Client: The target is an HTH cro/C1-type domain-containing protein: MSMHNPPHPGEFIKATYMDPYGLSCRYLAKQLDVAASTLNRILKGQSGISPEMALRLSKALGRSPESWLAMQQAYDLWIIRKEIRLDDVHKVELSAL

The starting design is a 63-residue minibinder: SAREMFREDLRELRERFERLRREKRERGEGTPETERRIREAYEKSKKDLYYTYFDDPDFESLF

The predicted pose of the binder on its target:
Amino acid sequence: MSMHNPPHPGEFIKATYMDPYGLSCRYLAKQLDVAASTLNRILKGQSGISPEMALRLSKALGRSPESWLAMQQAYDLWIIRKEIRLDDVHKVELSAL
Amino acid sequence: SAREMFREDLRELRERFERLRREKRERGEGTPETERRIREAYEKSKKDLYYTYFDDPDFESLF
């Protein structure tokens, strides 16, 4: 069973960069050059971080784009591991004929 | 490596929250409650960064 719960990137953005500084969604969306609705869906956990958004976040807030994408990947894997069934997935024997 | 990415992200996070705390104090807003909220936000963010890179249940023993 999973031993921890990686954050959705939207929650991290809100908790780390917005709430402590009093930044609004409208202000941050303007700085990211995206629609406020686009950012709001990410902050609410309804959308993930695309590579393009990772580049925008890296420029506006810091951390590498790879760091932002790693956070999204960790969250996605954590979620799907709880839902997916792999009983019918079998190891492939990788040997020469 | 994951350890190197975590170290770099954590350094930036620590410096950012330290700067926030100093700026609040300089503006006369460095109340005990404000300092507690900043510390709590930092610790939560650090934990989130850690679990991005590591699957280690012994988090507190590392920090």

How does it sit?

Consultant: Every structure and outcome here is a prediction, with no binding measurement behind it. On the binder's first helix, Met5, Asp9 and Glu12 meet the target around Arg63 and Ser67, while Arg16, Phe17 and Leu20 cover target Thr16, Tyr17, Pro20 and Tyr21. The second helix, from Lys44 to Tyr53, lies across a surface that includes target Pro7, Phe12, Thr16 and Met71.

Client: What does L20V + L49Y do?

Consultant: It is predicted to destabilize the complex greatly. Originally, binder Leu20 rests on target Pro20 and Tyr21, and binder Leu49 on target Phe12. The variant has no reliable placement. Valine may reach too little or tyrosine may crowd, but the trial cannot separate them.

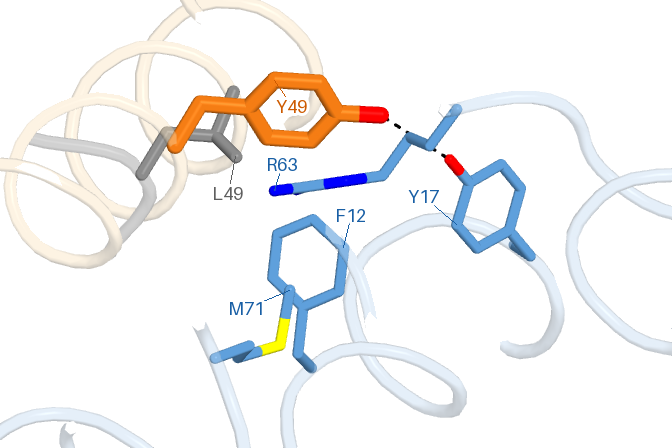
L49Y near target Phe12 and Met71, with the old side chain gray, the new one orange and target residues blue. Here and below, any dashes link polar atoms that lie close in one sampled model; a bond that most other predictions lack is treated as absent in the text.

Client: And S45R + L49Y?

Consultant: This is expected to be a much weaker binder. Binder Ser45 starts with a hydrogen bond to target Thr16, one helical turn from binder Leu49. Enlarging both may hold the helix off the target, though the new pose is too uncertain to tell.

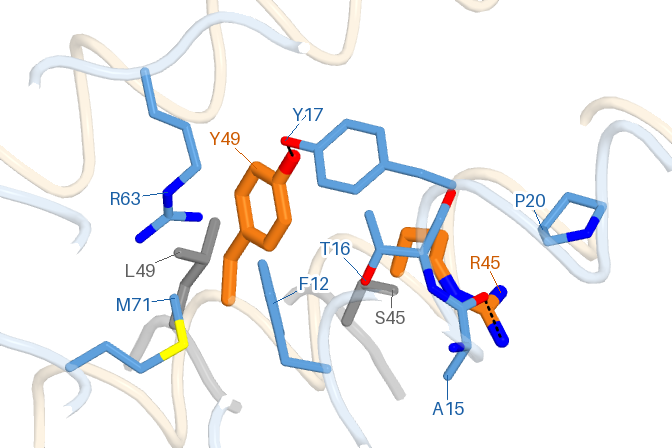
S45R + L49Y with target Phe12, Thr16 and Met71.

Client: What about A41Y?

Consultant: The predicted effect is about neutral. Binder Ala41 only grazes target Ala15 and Pro20, whereas tyrosine lies against target Asp19 and Pro20. The added contact brings no clear gain, so the start remains the running best.

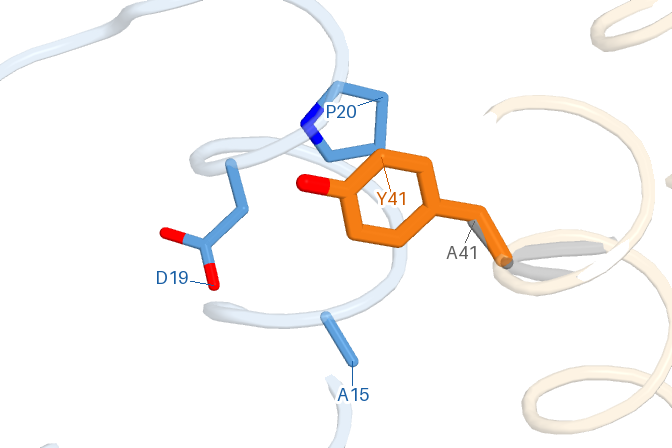
A41Y beside target Ala15, Asp19 and Pro20.

Client: How does L20Y fare?

Consultant: Its predicted effect is negative. Leucine's fit against target Pro20 and Tyr21 gives way to an uncertain pose. A large, rigid ring may be the wrong shape for that patch.

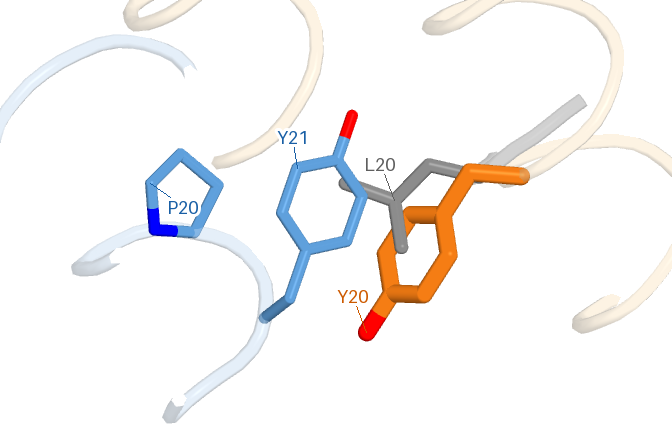
L20Y with target Pro20 and Tyr21.

Client: What happens with S45A?

Consultant: It is predicted to stabilize the complex, and becomes the running best. Alanine gives up the hydrogen bond to target Thr16 but still touches that residue. Burying a hydroxyl means stripping away its water, and serine's bond may not repay that cost. Alanine also favors a helix.

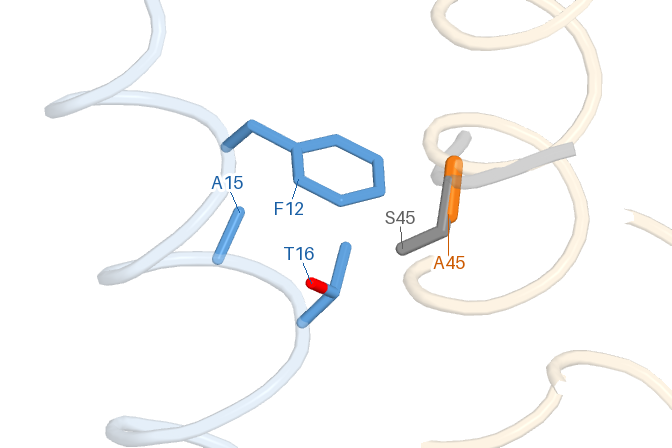
S45A near target Phe12, Ala15 and Thr16.

Client: With Ala45 kept in the binder, what does E23R do?

Consultant: Predicted binding is essentially unchanged. Neither glutamate nor arginine makes lasting contact with the target, which probably explains why reversing the charge matters so little.

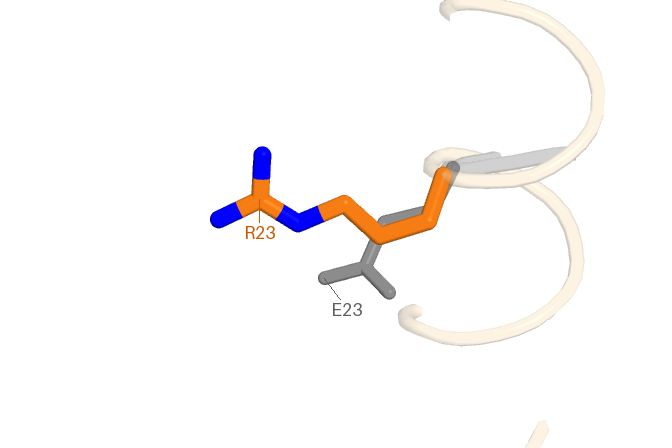
E23R, with no target residue close enough to draw.

Client: And L20I?

Consultant: A weaker binder is expected. Isoleucine still meets target Pro20 and Tyr21, but binder Arg16 loses its contact with that tyrosine. Branching next to the backbone may disturb the local fit, even with size and hydrophobicity preserved.

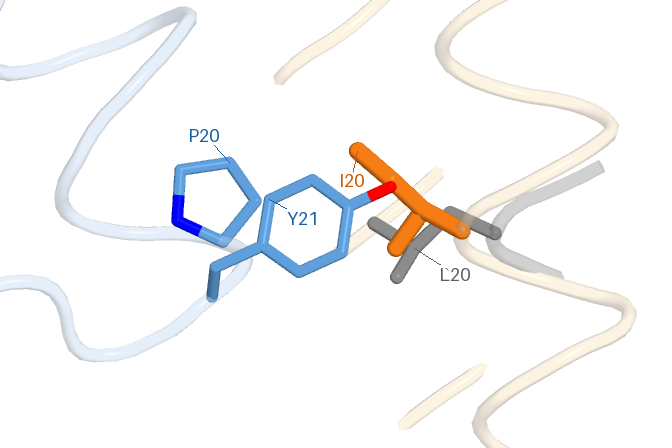
L20I beside target Pro20 and Tyr21.

Client: What about L20K + Y51A?

Consultant: The predicted effect is strongly negative, and no dependable pose emerges. Lysine brings a charge to where leucine covers target Pro20 and Tyr21, while alanine removes the ring lying against target His4. Either change, or both, could be responsible.

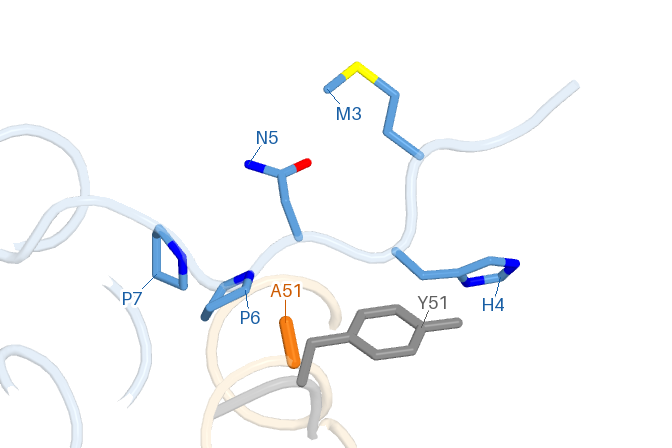
Y51A laid onto the earlier design's pose, near target His4, Asn5 and Pro6.

Client: How does T52I compare?

Consultant: It is predicted to destabilize the complex severely. Binder Thr52 sits against target Ala70 and Met71; isoleucine touches target Pro7 and Met71 instead. The site may lack room for the larger side chain, or may favor threonine's hydroxyl.

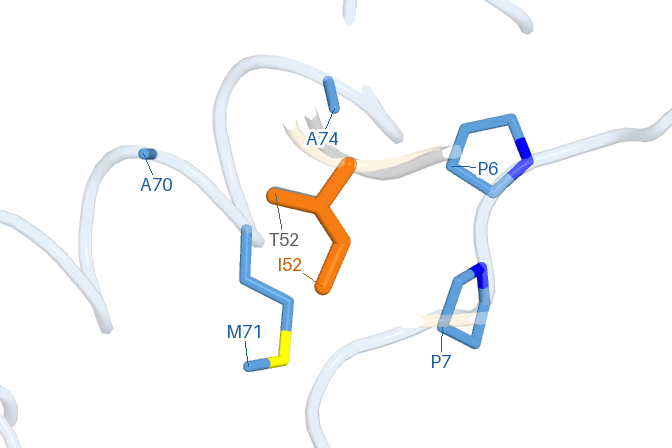
T52I among target Pro7, Ala70 and Met71.

Client: What does R16L do?

Consultant: This variant is expected to be a stronger binder, so R16L joins S45A in the running best. Like arginine, leucine lies against target Tyr17 and Tyr21, and binder Leu16 and Leu20 now both make backbone hydrogen bonds to target Tyr21. A compact nonpolar side chain plausibly suits those rings and lets the helix settle against them.

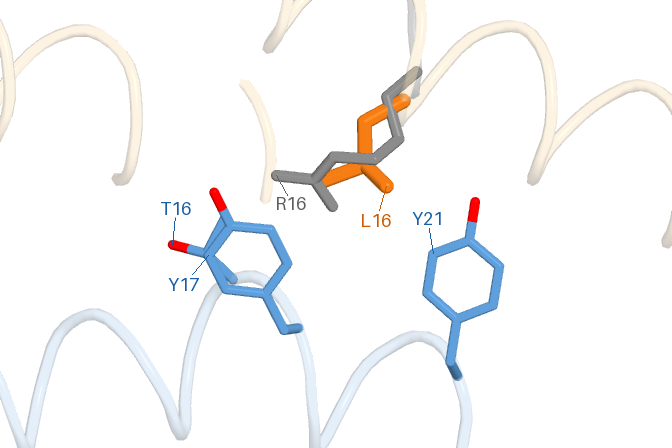
R16L with target Thr16, Tyr17 and Tyr21.

Client: And T52I on this new background?

Consultant: Again the predicted effect is strongly negative. This time isoleucine keeps threonine's contacts with target Ala70 and Met71, and binder Glu12 gains one with target Arg63. The contacts do not explain the loss, but its recurrence suggests isoleucine itself fits poorly here.

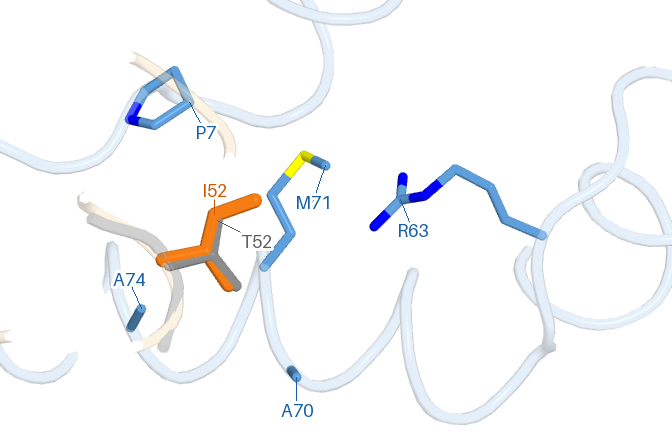
T52I near target Arg63, Ala70 and Met71.

Client: What about F17Y?

Consultant: It is expected to bind about as well as the running best, and is not kept. Binder Phe17 touches target Thr16 and Pro20. Tyrosine stays on target Thr16 and hydrogen bonds to its backbone, but the proline contact goes, as does the bond from binder Leu20 to target Tyr21. Gains and losses may cancel.

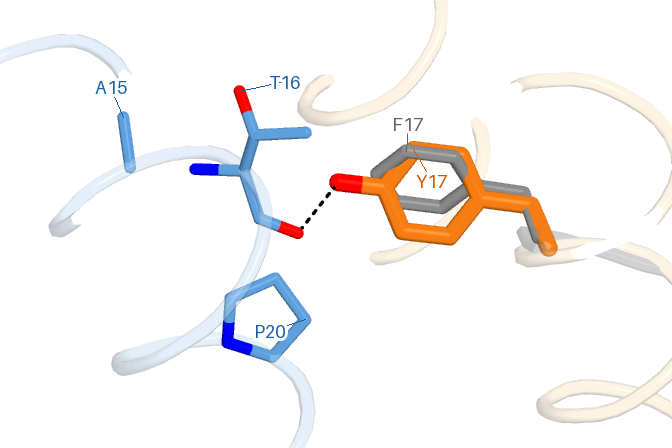
F17Y beside target Ala15, Thr16 and Pro20.

Client: How does R19S + T52G fare?

Consultant: A far weaker binder is expected. Serine loses arginine's faint touch on target Tyr21, and glycine only skims target Pro7, Ala70, Met71 and Ala74. The binder shifts, and its Leu20 loses the bond to target Tyr21. Glycine, which removes packing and loosens helices, is the likelier cause, but this trial does not isolate it.

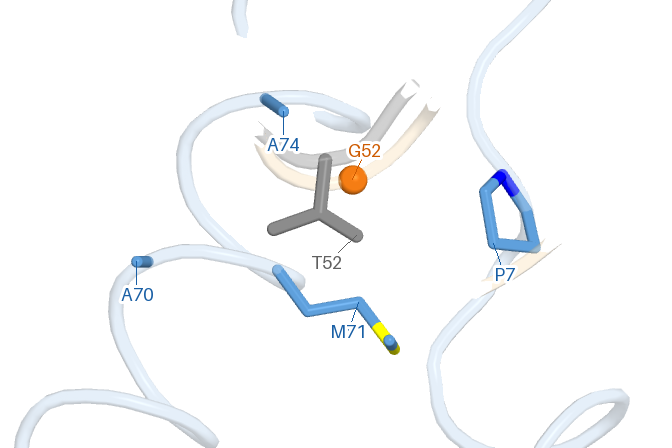
T52G with target Pro7, Ala70, Met71 and Ala74.

Client: And L49R?

Consultant: That change is predicted to destabilize the complex greatly. Leucine covers target Phe12, whereas the arginine variant cannot be placed reliably. A long, charged side chain probably suits this nonpolar spot poorly.

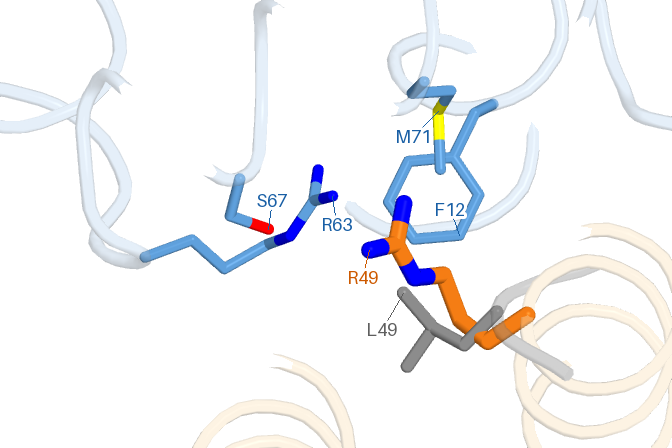
L49R laid onto the earlier design's pose, near target Phe12, Arg63 and Met71.

Client: What happens with D9E?

Consultant: The predicted effect is negative. Glutamate keeps aspartate's salt bridge to target Arg63 and hydrogen bond to target Ser67. However, binder Met5 comes away from target Glu66 and Ser67, and binder Glu12 loses its bond to the backbone of target Arg63. The extra methylene may nudge this end of the helix outward.

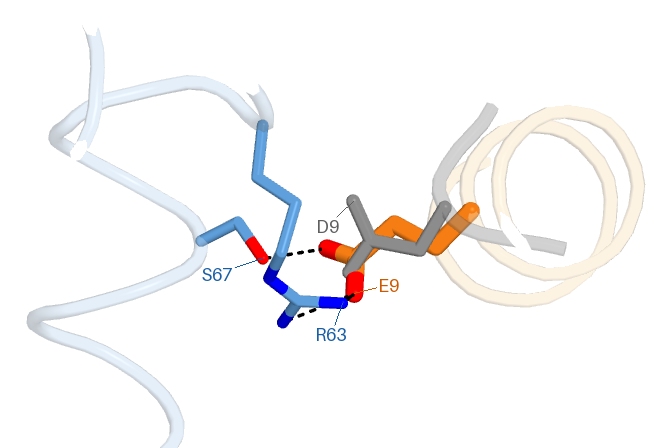
D9E with target Arg63 and Ser67.

Client: What about A41Y + P57H?

Consultant: The pair is predicted to stabilize the complex, and both enter the running best. Tyrosine replaces alanine's glancing contacts with packing against target Asp19 and Pro20. In the binder's loop, Pro57 brushes target His4; histidine makes no steady contact, but neighboring binder Asp56 now rests on target His4. Since A41Y alone is neutral on the starting design, the loop may contribute, though the background also differs and neither change can take sole credit.

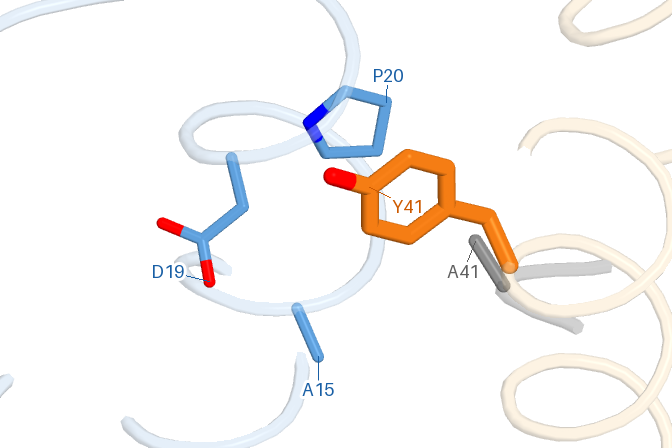
A41Y near target Ala15, Asp19 and Pro20.

Client: And Y51K?

Consultant: The predicted effect is roughly neutral, so tyrosine stays. Lysine keeps the contact with target His4 and extends along target Asn5 and Pro6. Its long carbon chain may stand in for the ring.

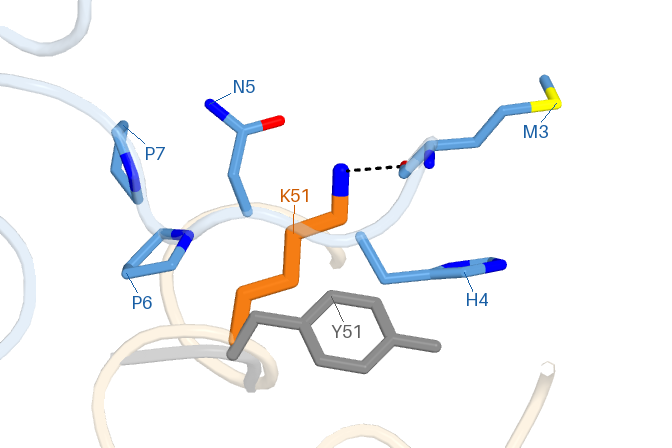
Y51K alongside target His4, Asn5 and Pro6.

Client: Which design is best overall?

Consultant: The one carrying R16L + A41Y + S45A + P57H, which has a confidently modelled interface and is expected to be a much stronger binder than the start: SAREMFREDLRELRELFERLRREKRERGEGTPETERRIREYYEKAKKDLYYTYFDDHDFESLF

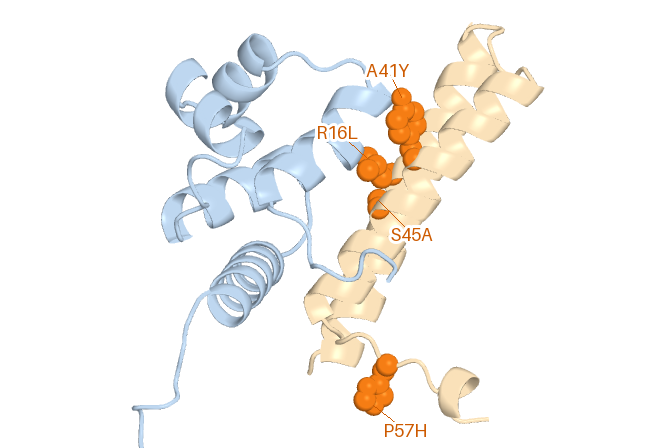
The final complex, with the target pale blue, the binder pale orange and side chains that differ from the start as orange spheres.

Client: So what does this target want from a binder?

Consultant: The predictions favor closely fitted nonpolar side chains at the center. On the binder's first helix, that means leucines at 16 and 20 and an aromatic ring at 17, covering target Thr16, Tyr17, Pro20 and Tyr21. On the second, they favor small Ala45 against target Thr16, Leu49 against target Phe12, and Thr52 against target Ala70 and Met71. At the edges, they prefer the binder's short, acidic Asp9 for target Arg63 and Ser67, and binder Tyr41, tested together with His57, over target Asp19 and Pro20. Binder position 23 tolerates arginine, and 51 lysine.

They argue against giving the binder isoleucine or tyrosine at 20, arginine at 49, isoleucine at 52 or glutamate at 9. Tyrosine at 49, glycine at 52 and the other changes seen only in losing pairs are suspect, with less certain blame. Even swaps that preserve charge or hydrophobicity can weaken predicted binding here, so match side-chain length and shape as well as chemistry.